Variants of a minibinder against UPF0127 protein H5T37_02485 from Methanobacteriales

Target sequence: MTILKVLNKTRNECLGNVKIADTFISRFKGLMFKKDIKEGLLLKMPEGRGRGGSSIHMFFMRISLDVIFLDAEKRVVDLATLKPWQVYIPNKPAKYIIELPQGSIADSGTRIGDIIEFYK

Starting binder sequence: LEKKFKELMTEFVKILTPDISPKEAERWVKHLLAFIFGEIKETKEALKELAKFIKERKEAYEKLSEKEIEKLAKEMNKLLEEEKQ

Here is the predicted structure of the unmutated complex.
Amino acid sequence: MTILKVLNKTRNECLGNVKIADTFISRFKGLMFKKDIKEGLLLKMPEGRGRGGSSIHMFFMRISLDVIFLDAEKRVVDLATLKPWQVYIPNKPAKYIIELPQGSIADSGTRIGDIIEFYK
Amino acid sequence: LEKKFKELMTEFVKILTPDISPKEAERWVKHLLAFIFGEIKETKEALKELAKFIKERKEAYEKLSEKEIEKLAKEMNKLLEEEKQ
Repeated sequence: MTILKVLNKTRNECLGNVKIADTFISRFKGLMFKKDIKEGLLLKMPEGRGRGGSSIHMFFMRISLDVIFLDAEKRVVDLATLKPWQVYIPNKPAKYIIELPQGSIADSGTRIGDIIEFYK
Repeated sequence: LEKKFKELMTEFVKILTPDISPKEAERWVKHLLAFIFGEIKETKEALKELAKFIKERKEAYEKLSEKEIEKLAKEMNKLLEEEKQ
């Protein structure tokens, strides 16, 4: 299982650790059924996905998540805090989607336009 | 893999809604797939059905026991393992 560290490079703030979801089932399952999480999730989206194809569902979730949508240059294009069973369509297409514990966006000060970095 | 995913989603719907008709369950799975693939229909009726379904399934899910949730998780993990092969 590959785990990456997530840094808000613009603000020099750590966002935590994530596991990678880069297959259809892994992206759909996400963090379903969990009552608590240690690592967040990095969803790598397939090529050619527009706004709708970058949508997030919270089906079968048991906790709220902070969600960061990134373009191909890893720039933040949208942000949301989502509750279980919500669906969300980002304002712009996303190449990467980061799911983190609720509060992570506020605690890091992450804003639209910030640059995010992933590393081992 | 798509066929097995559809079958699993139908099973989850039946667990959450034991009295659901096969036709209604199939409709939910169809809407789920359209959402996942970014093929969201613009019809007002389809959007209303999705919203109603979400509300009812959320309520049913929140009433499940820990054992029942573990069953759902186990079935999803089986499908994930099959994807890796």

All structures and binding outcomes described here are computational predictions, and none has been measured experimentally.

The first variant, Glu83→Asp in the binder's fourth helix, is expected to reduce affinity sharply. Glutamate hydrogen-bonds to target Thr23 and to the backbone of Phe24 and Ile25. Aspartate keeps the Thr23 bond but loses both backbone bonds, probably because it is one methylene shorter. The starting design remains the incumbent, the best design so far.

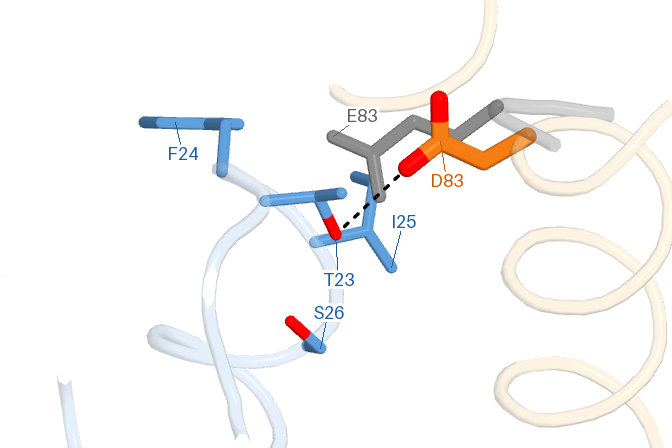
Glu83→Asp beside target Thr23, Phe24, Ile25 and Ser26, with the old side chain gray, the new one orange and target residues blue. Throughout, dashed lines are the polar contacts of just the one model drawn; the text counts only contacts that most of the models share.

Leu80→Asp, in the same helix, makes the design much more likely to bind, by the model. Like leucine, aspartate rests against target Ile25 and Ser26, but it adds a salt bridge to Lys29. Pairing with this positive charge plausibly explains the gain, although new contacts also appear elsewhere, with target Phe33, Arg51 and Ile89. This variant becomes the incumbent.

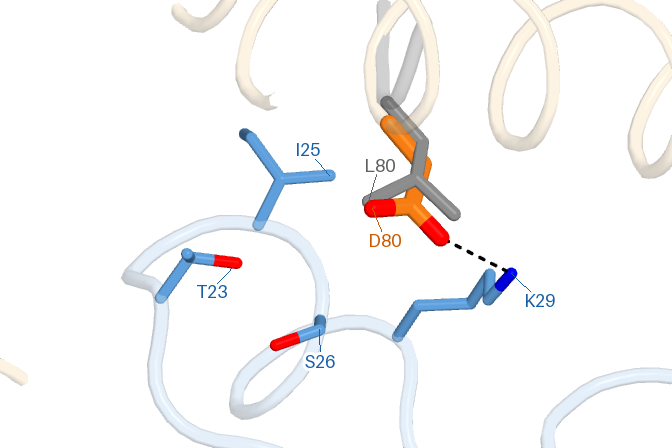
Leu80→Asp with target Thr23, Ile25, Ser26 and Lys29.

Lys67→Glu leaves predicted affinity about the same. Neither side chain at this fourth-helix position makes persistent contact with the target, which may be why reversing the charge matters little. The change is not kept.

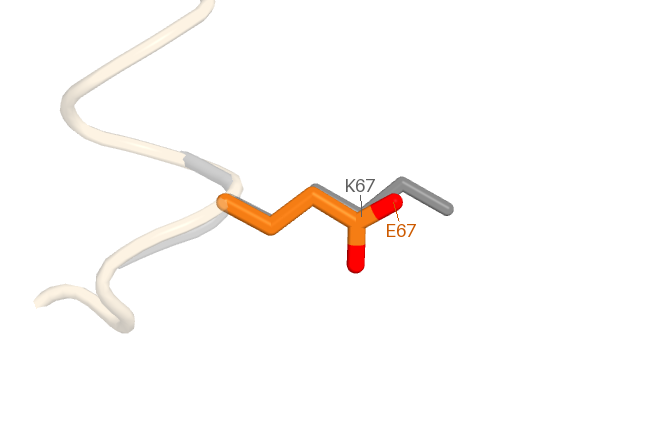
Lys67→Glu, with no target residue near enough to draw.

Glu83→Asp, now on the incumbent carrying Asp80, is expected to reduce affinity. Aspartate holds the hydrogen bonds to target Thr23 and the Ile25 backbone but loses touch with Phe24. Both backgrounds thus suggest that glutamate's reach is needed to engage the start of this target helix fully, and Glu83 stays.

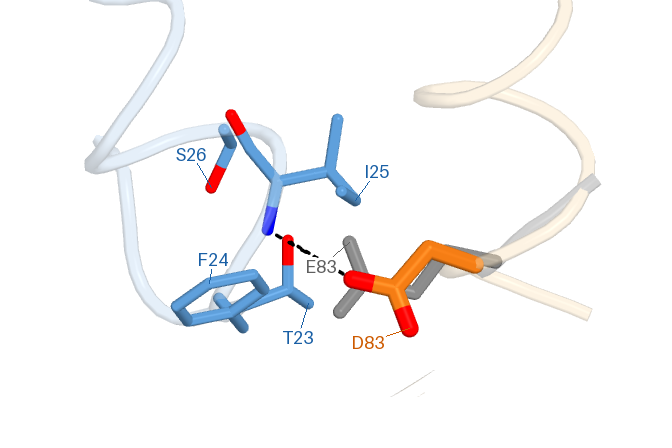
Glu83→Asp with target Thr23, Phe24, Ile25 and Ser26.

Ile54→Thr with Lys58→Arg, both in the third helix, has no clear effect on predicted binding. Isoleucine touches target Phe59 and Trp85, whereas the smaller, more polar threonine touches only Trp85. Arginine lies against Trp85 as lysine does. The changes could be individually neutral or offset each other, and the incumbent stands.

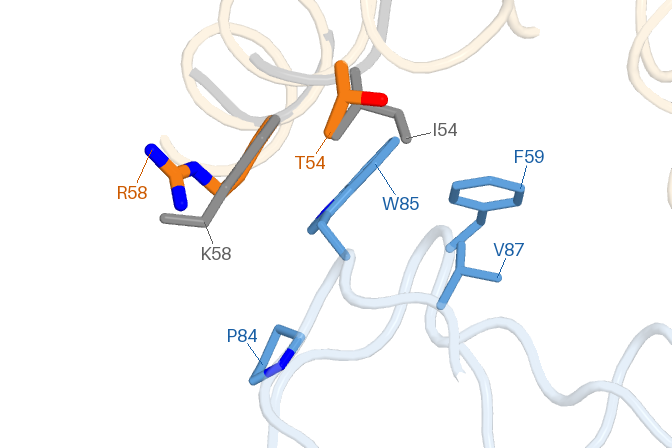
Ile54→Thr and Lys58→Arg with target Phe59, Pro84, Trp85 and Val87.

With Leu72→Phe in the fourth helix, the design is far less likely to bind, by the model. Both side chains contact target Phe33, so the ring finds no new partner. Meanwhile binder Arg57 loses target Trp85, and binder Tyr61 and Ile69 lose target Arg62. The extra bulk may displace neighboring parts of the interface. Leucine is retained.

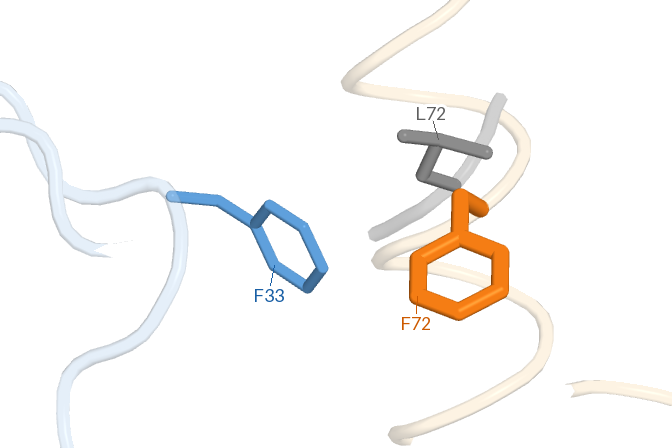
Leu72→Phe with target Phe33.

Ile54→Val combined with Glu66→Ala is expected to reduce affinity greatly. Valine preserves the contacts with target Phe59 and Trp85. Alanine, in the fourth helix, gives up glutamate's salt bridges to target Lys35 and Arg62, and more distant contacts with target Gly52 and Ile89 also disappear. The contacts do not settle which change is responsible, and neither is kept.

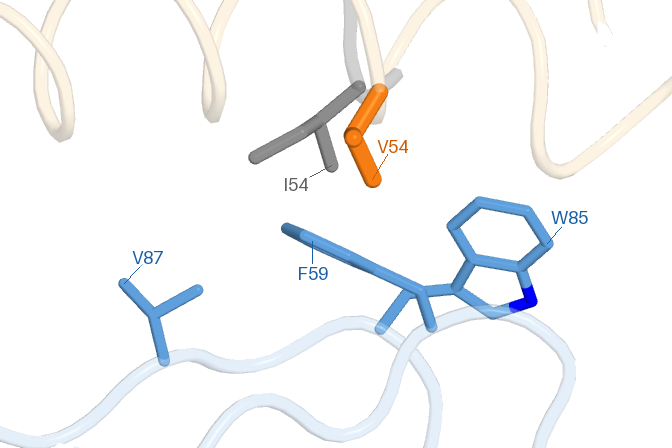
Ile54→Val with target Phe59, Trp85 and Val87.

Phe5→Arg and Phe37→Ile, in the first and second helices, together bring a large predicted loss of affinity. Phe5 covers the hydrophobic target residues Phe24, Ile25 and Phe28, of which the charged arginine reaches only Phe24. Residue 37 leaves target Phe24 and merely grazes Arg49, and the first helix rearranges its contacts. Removing two rings from this nonpolar patch is a likely cause, though their shares cannot be separated. The variant is discarded.

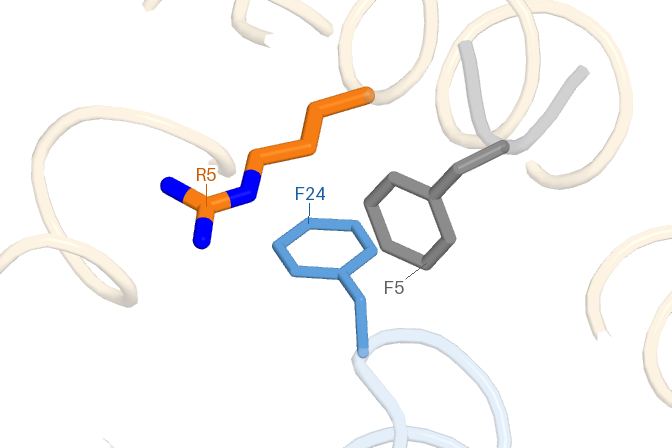
Phe5→Arg with target Phe24, the old binder superposed on the new pose.

Phe5→Leu alone is expected to reduce affinity substantially. Leucine keeps target Ile25 but loses Phe24 and Phe28, and binder Ile36 and Leu32, respectively, lose those same two residues. Hydrophobicity alone therefore seems insufficient here, and the broad aromatic ring may help organize the surrounding packing. Phe5 stays.

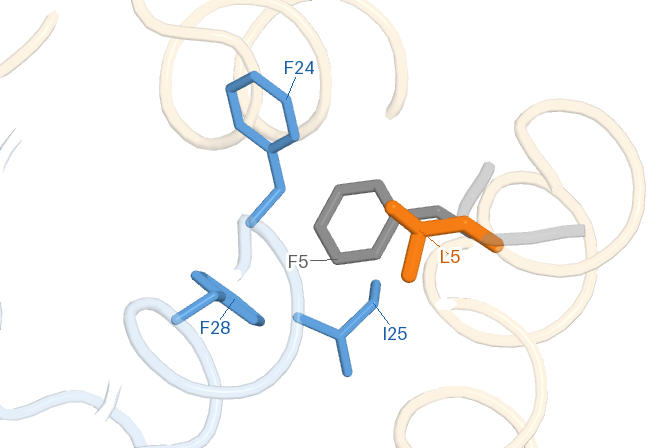
Phe5→Leu with target Phe24, Ile25 and Phe28.

Arg57→Met with Lys58→Arg, in the third helix, is expected to enhance affinity. Arg57 contacts only target Trp85, while methionine also reaches Phe59 and Phe60, as befits a flexible nonpolar side chain among aromatic rings. Residue 58 remains against Trp85. Elsewhere, target Phe28 trades binder Phe5 and Met9 for Phe35. The contacts point toward methionine, but it is not tested alone, and both changes pass into the new incumbent.

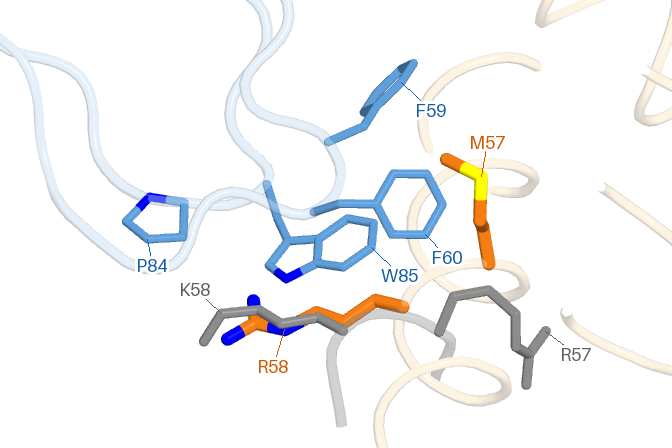
Arg57→Met and Lys58→Arg with target Phe59, Phe60, Pro84 and Trp85.

Phe5→Tyr is about as likely to bind as the incumbent, by the model. Tyrosine meets target Phe24 and Ile25, just as phenylalanine now does. This fits a preference for an aromatic ring, with no evident benefit from the hydroxyl. The change is not adopted.

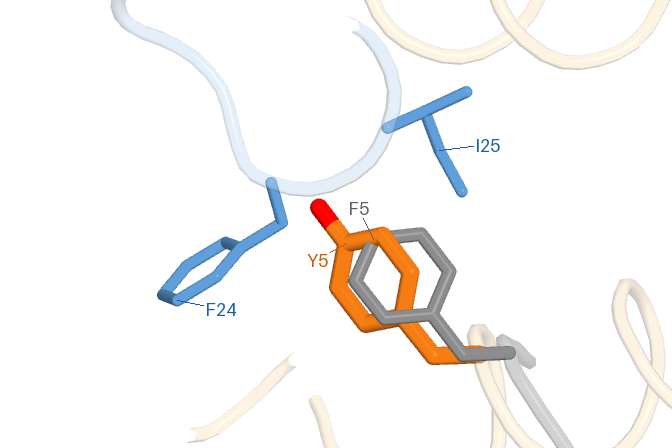
Phe5→Tyr with target Phe24 and Ile25.

Glu66→Pro and Leu79→Ile, both in the fourth helix, jointly make binding more likely, by the model. Proline forfeits the salt bridge to target Arg62 and has no lasting target contact, though its rigid ring may suit the beginning of a helix. Isoleucine sits against target Ile25, which leucine only brushes, and binder Leu72 gains target Phe60. Neither change can be credited alone, but the salt bridge appears dispensable, which cautions against blaming the Ala66 variant's result simply on lost charge. The pair is carried forward.

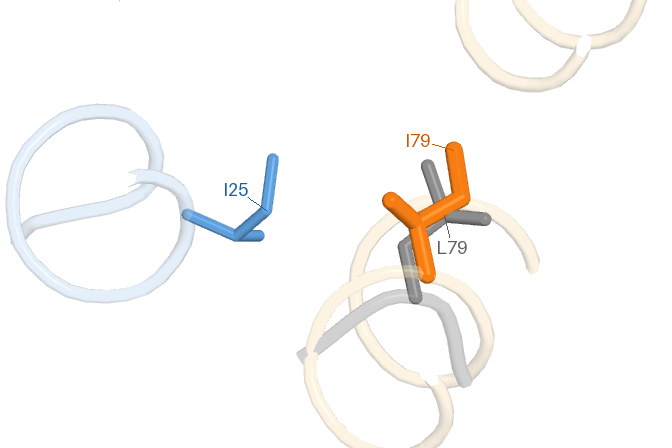
Leu79→Ile with target Ile25.

For Phe5→Asn with Ile79→Val, the model expects reduced affinity. The small, polar asparagine loses target Phe24 and scarcely reaches Ile25, while valine maintains residue 79's contact with Ile25. Loss of the ring would agree with the other position 5 variants, although a cost from valine cannot be excluded. The incumbent is unchanged.

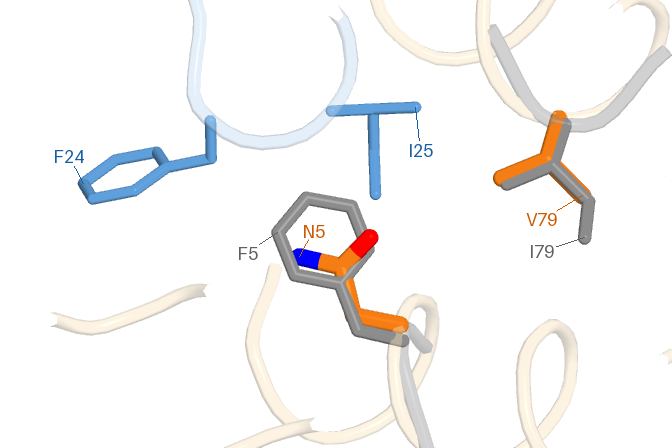
Phe5→Asn and Ile79→Val with target Phe24 and Ile25.

Glu42→Leu, in the loop after the second helix, leaves expected affinity essentially unchanged. Glutamate forms a salt bridge with target Arg51, hydrogen-bonds to the Gly52 backbone and touches Ile89. Leucine lies against all three without polar bonds, and binder Leu47 gains target Ile89. Nonpolar contact may make up for the lost bonds. Glutamate is retained.

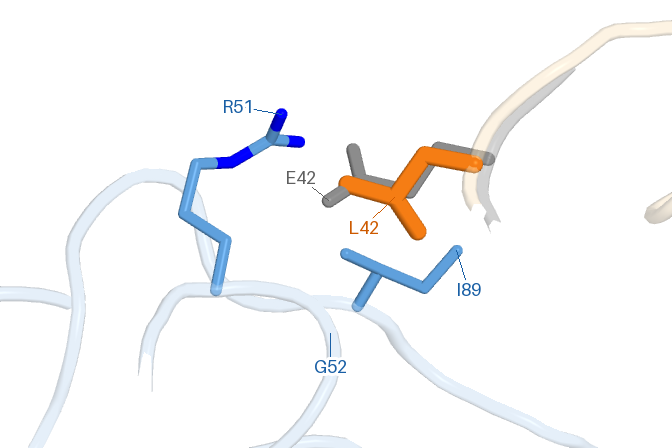
Glu42→Leu with target Arg51, Gly52 and Ile89.

Phe35→Trp with Gly38→Ile is far less likely to bind, by the model. In the incumbent, Phe35 of the second helix nestles among target Phe28, His57, Phe59 and Val87, and Gly38 in the adjoining loop skims target Arg49, Gly52 and Gly53. The variant cannot be placed reliably on the target, so its contacts are uncertain. Both changes add bulk, and crowding at either site is possible. Neither is kept.

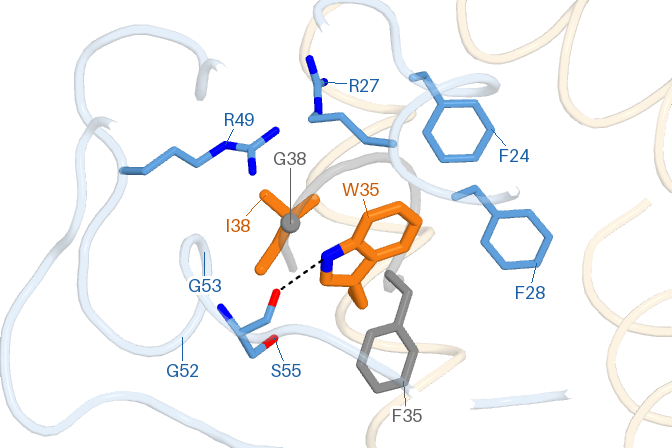
Phe35→Trp and Gly38→Ile with target Phe24, Arg27, Phe28, Arg49, Gly52, Gly53 and Ser55.

Leu32→Asp together with Glu42→Leu is expected to reduce affinity markedly. Leu32, in the second helix, contacts target Phe28 and Phe59, whereas aspartate loses Phe59 and hardly meets Phe28. Leu42 again lies against target Arg51, Gly52 and Ile89. Because Glu42→Leu alone is neutral, the loss points to Asp32, whose charge is probably ill suited to these aromatic surroundings. The incumbent holds.

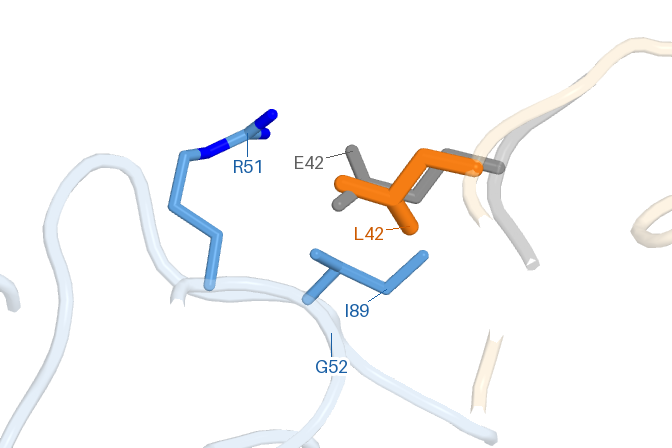
Glu42→Leu with target Arg51, Gly52 and Ile89.

Ala73→Val, in the fourth helix, makes no appreciable difference to predicted affinity. Both residues touch target Phe33, and binder Met76 now does too. The site seems to accept a slightly larger nonpolar group without rewarding it, and alanine stays.

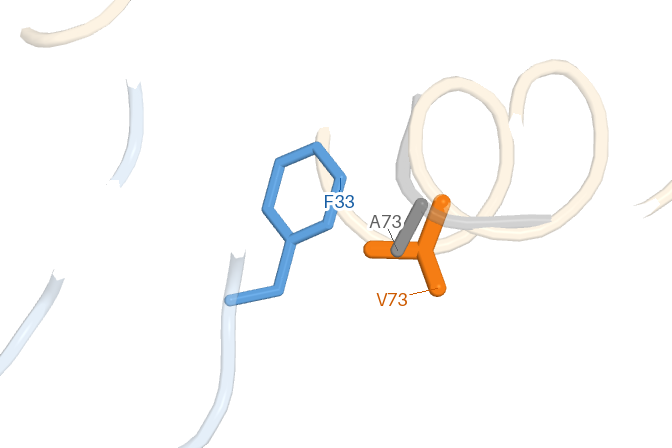
Ala73→Val with target Phe33.

The best design overall carries Arg57→Met, Lys58→Arg, Glu66→Pro, Leu79→Ile and Leu80→Asp. It is much more likely to bind than the starting design, by the model, and its interface is predicted with confidence.

Final binder sequence: LEKKFKELMTEFVKILTPDISPKEAERWVKHLLAFIFGEIKETKEALKELAKFIKEMREAYEKLSPKEIEKLAKEMNKIDEEEKQ

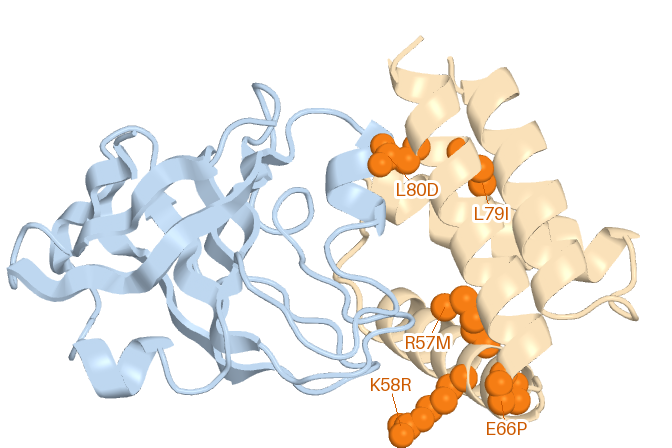
The whole final complex, with the target pale blue, the binder pale orange and side chains that differ from the start as orange spheres.

The predictions favor a binder that covers the target's aromatic surface with well-fitted nonpolar side chains. Target Phe24 and Ile25 call for an aromatic ring at binder position 5, either phenylalanine or tyrosine. Target Phe28 and Phe59 are served by binder Leu32 and Phe35, and target Phe33 and Phe60 by Leu72. Binder Met57 against target Phe59, Phe60 and Trp85 and binder Ile79 against target Ile25 are also favored, although each is supported only as part of a pair. Two acidic binder residues complete the site: Asp80 pairs with target Lys29, and Glu83 reaches target Thr23 and the backbone of Phe24 and Ile25.

The predictions disfavor shortening binder Glu83, removing the ring at position 5, placing aspartate at 32, enlarging 72 to phenylalanine, and adding bulk at 35 and 38 together. They are indifferent to the single changes tried at binder positions 42, 67 and 73, and the salt bridges from binder Glu42 and Glu66 appear optional.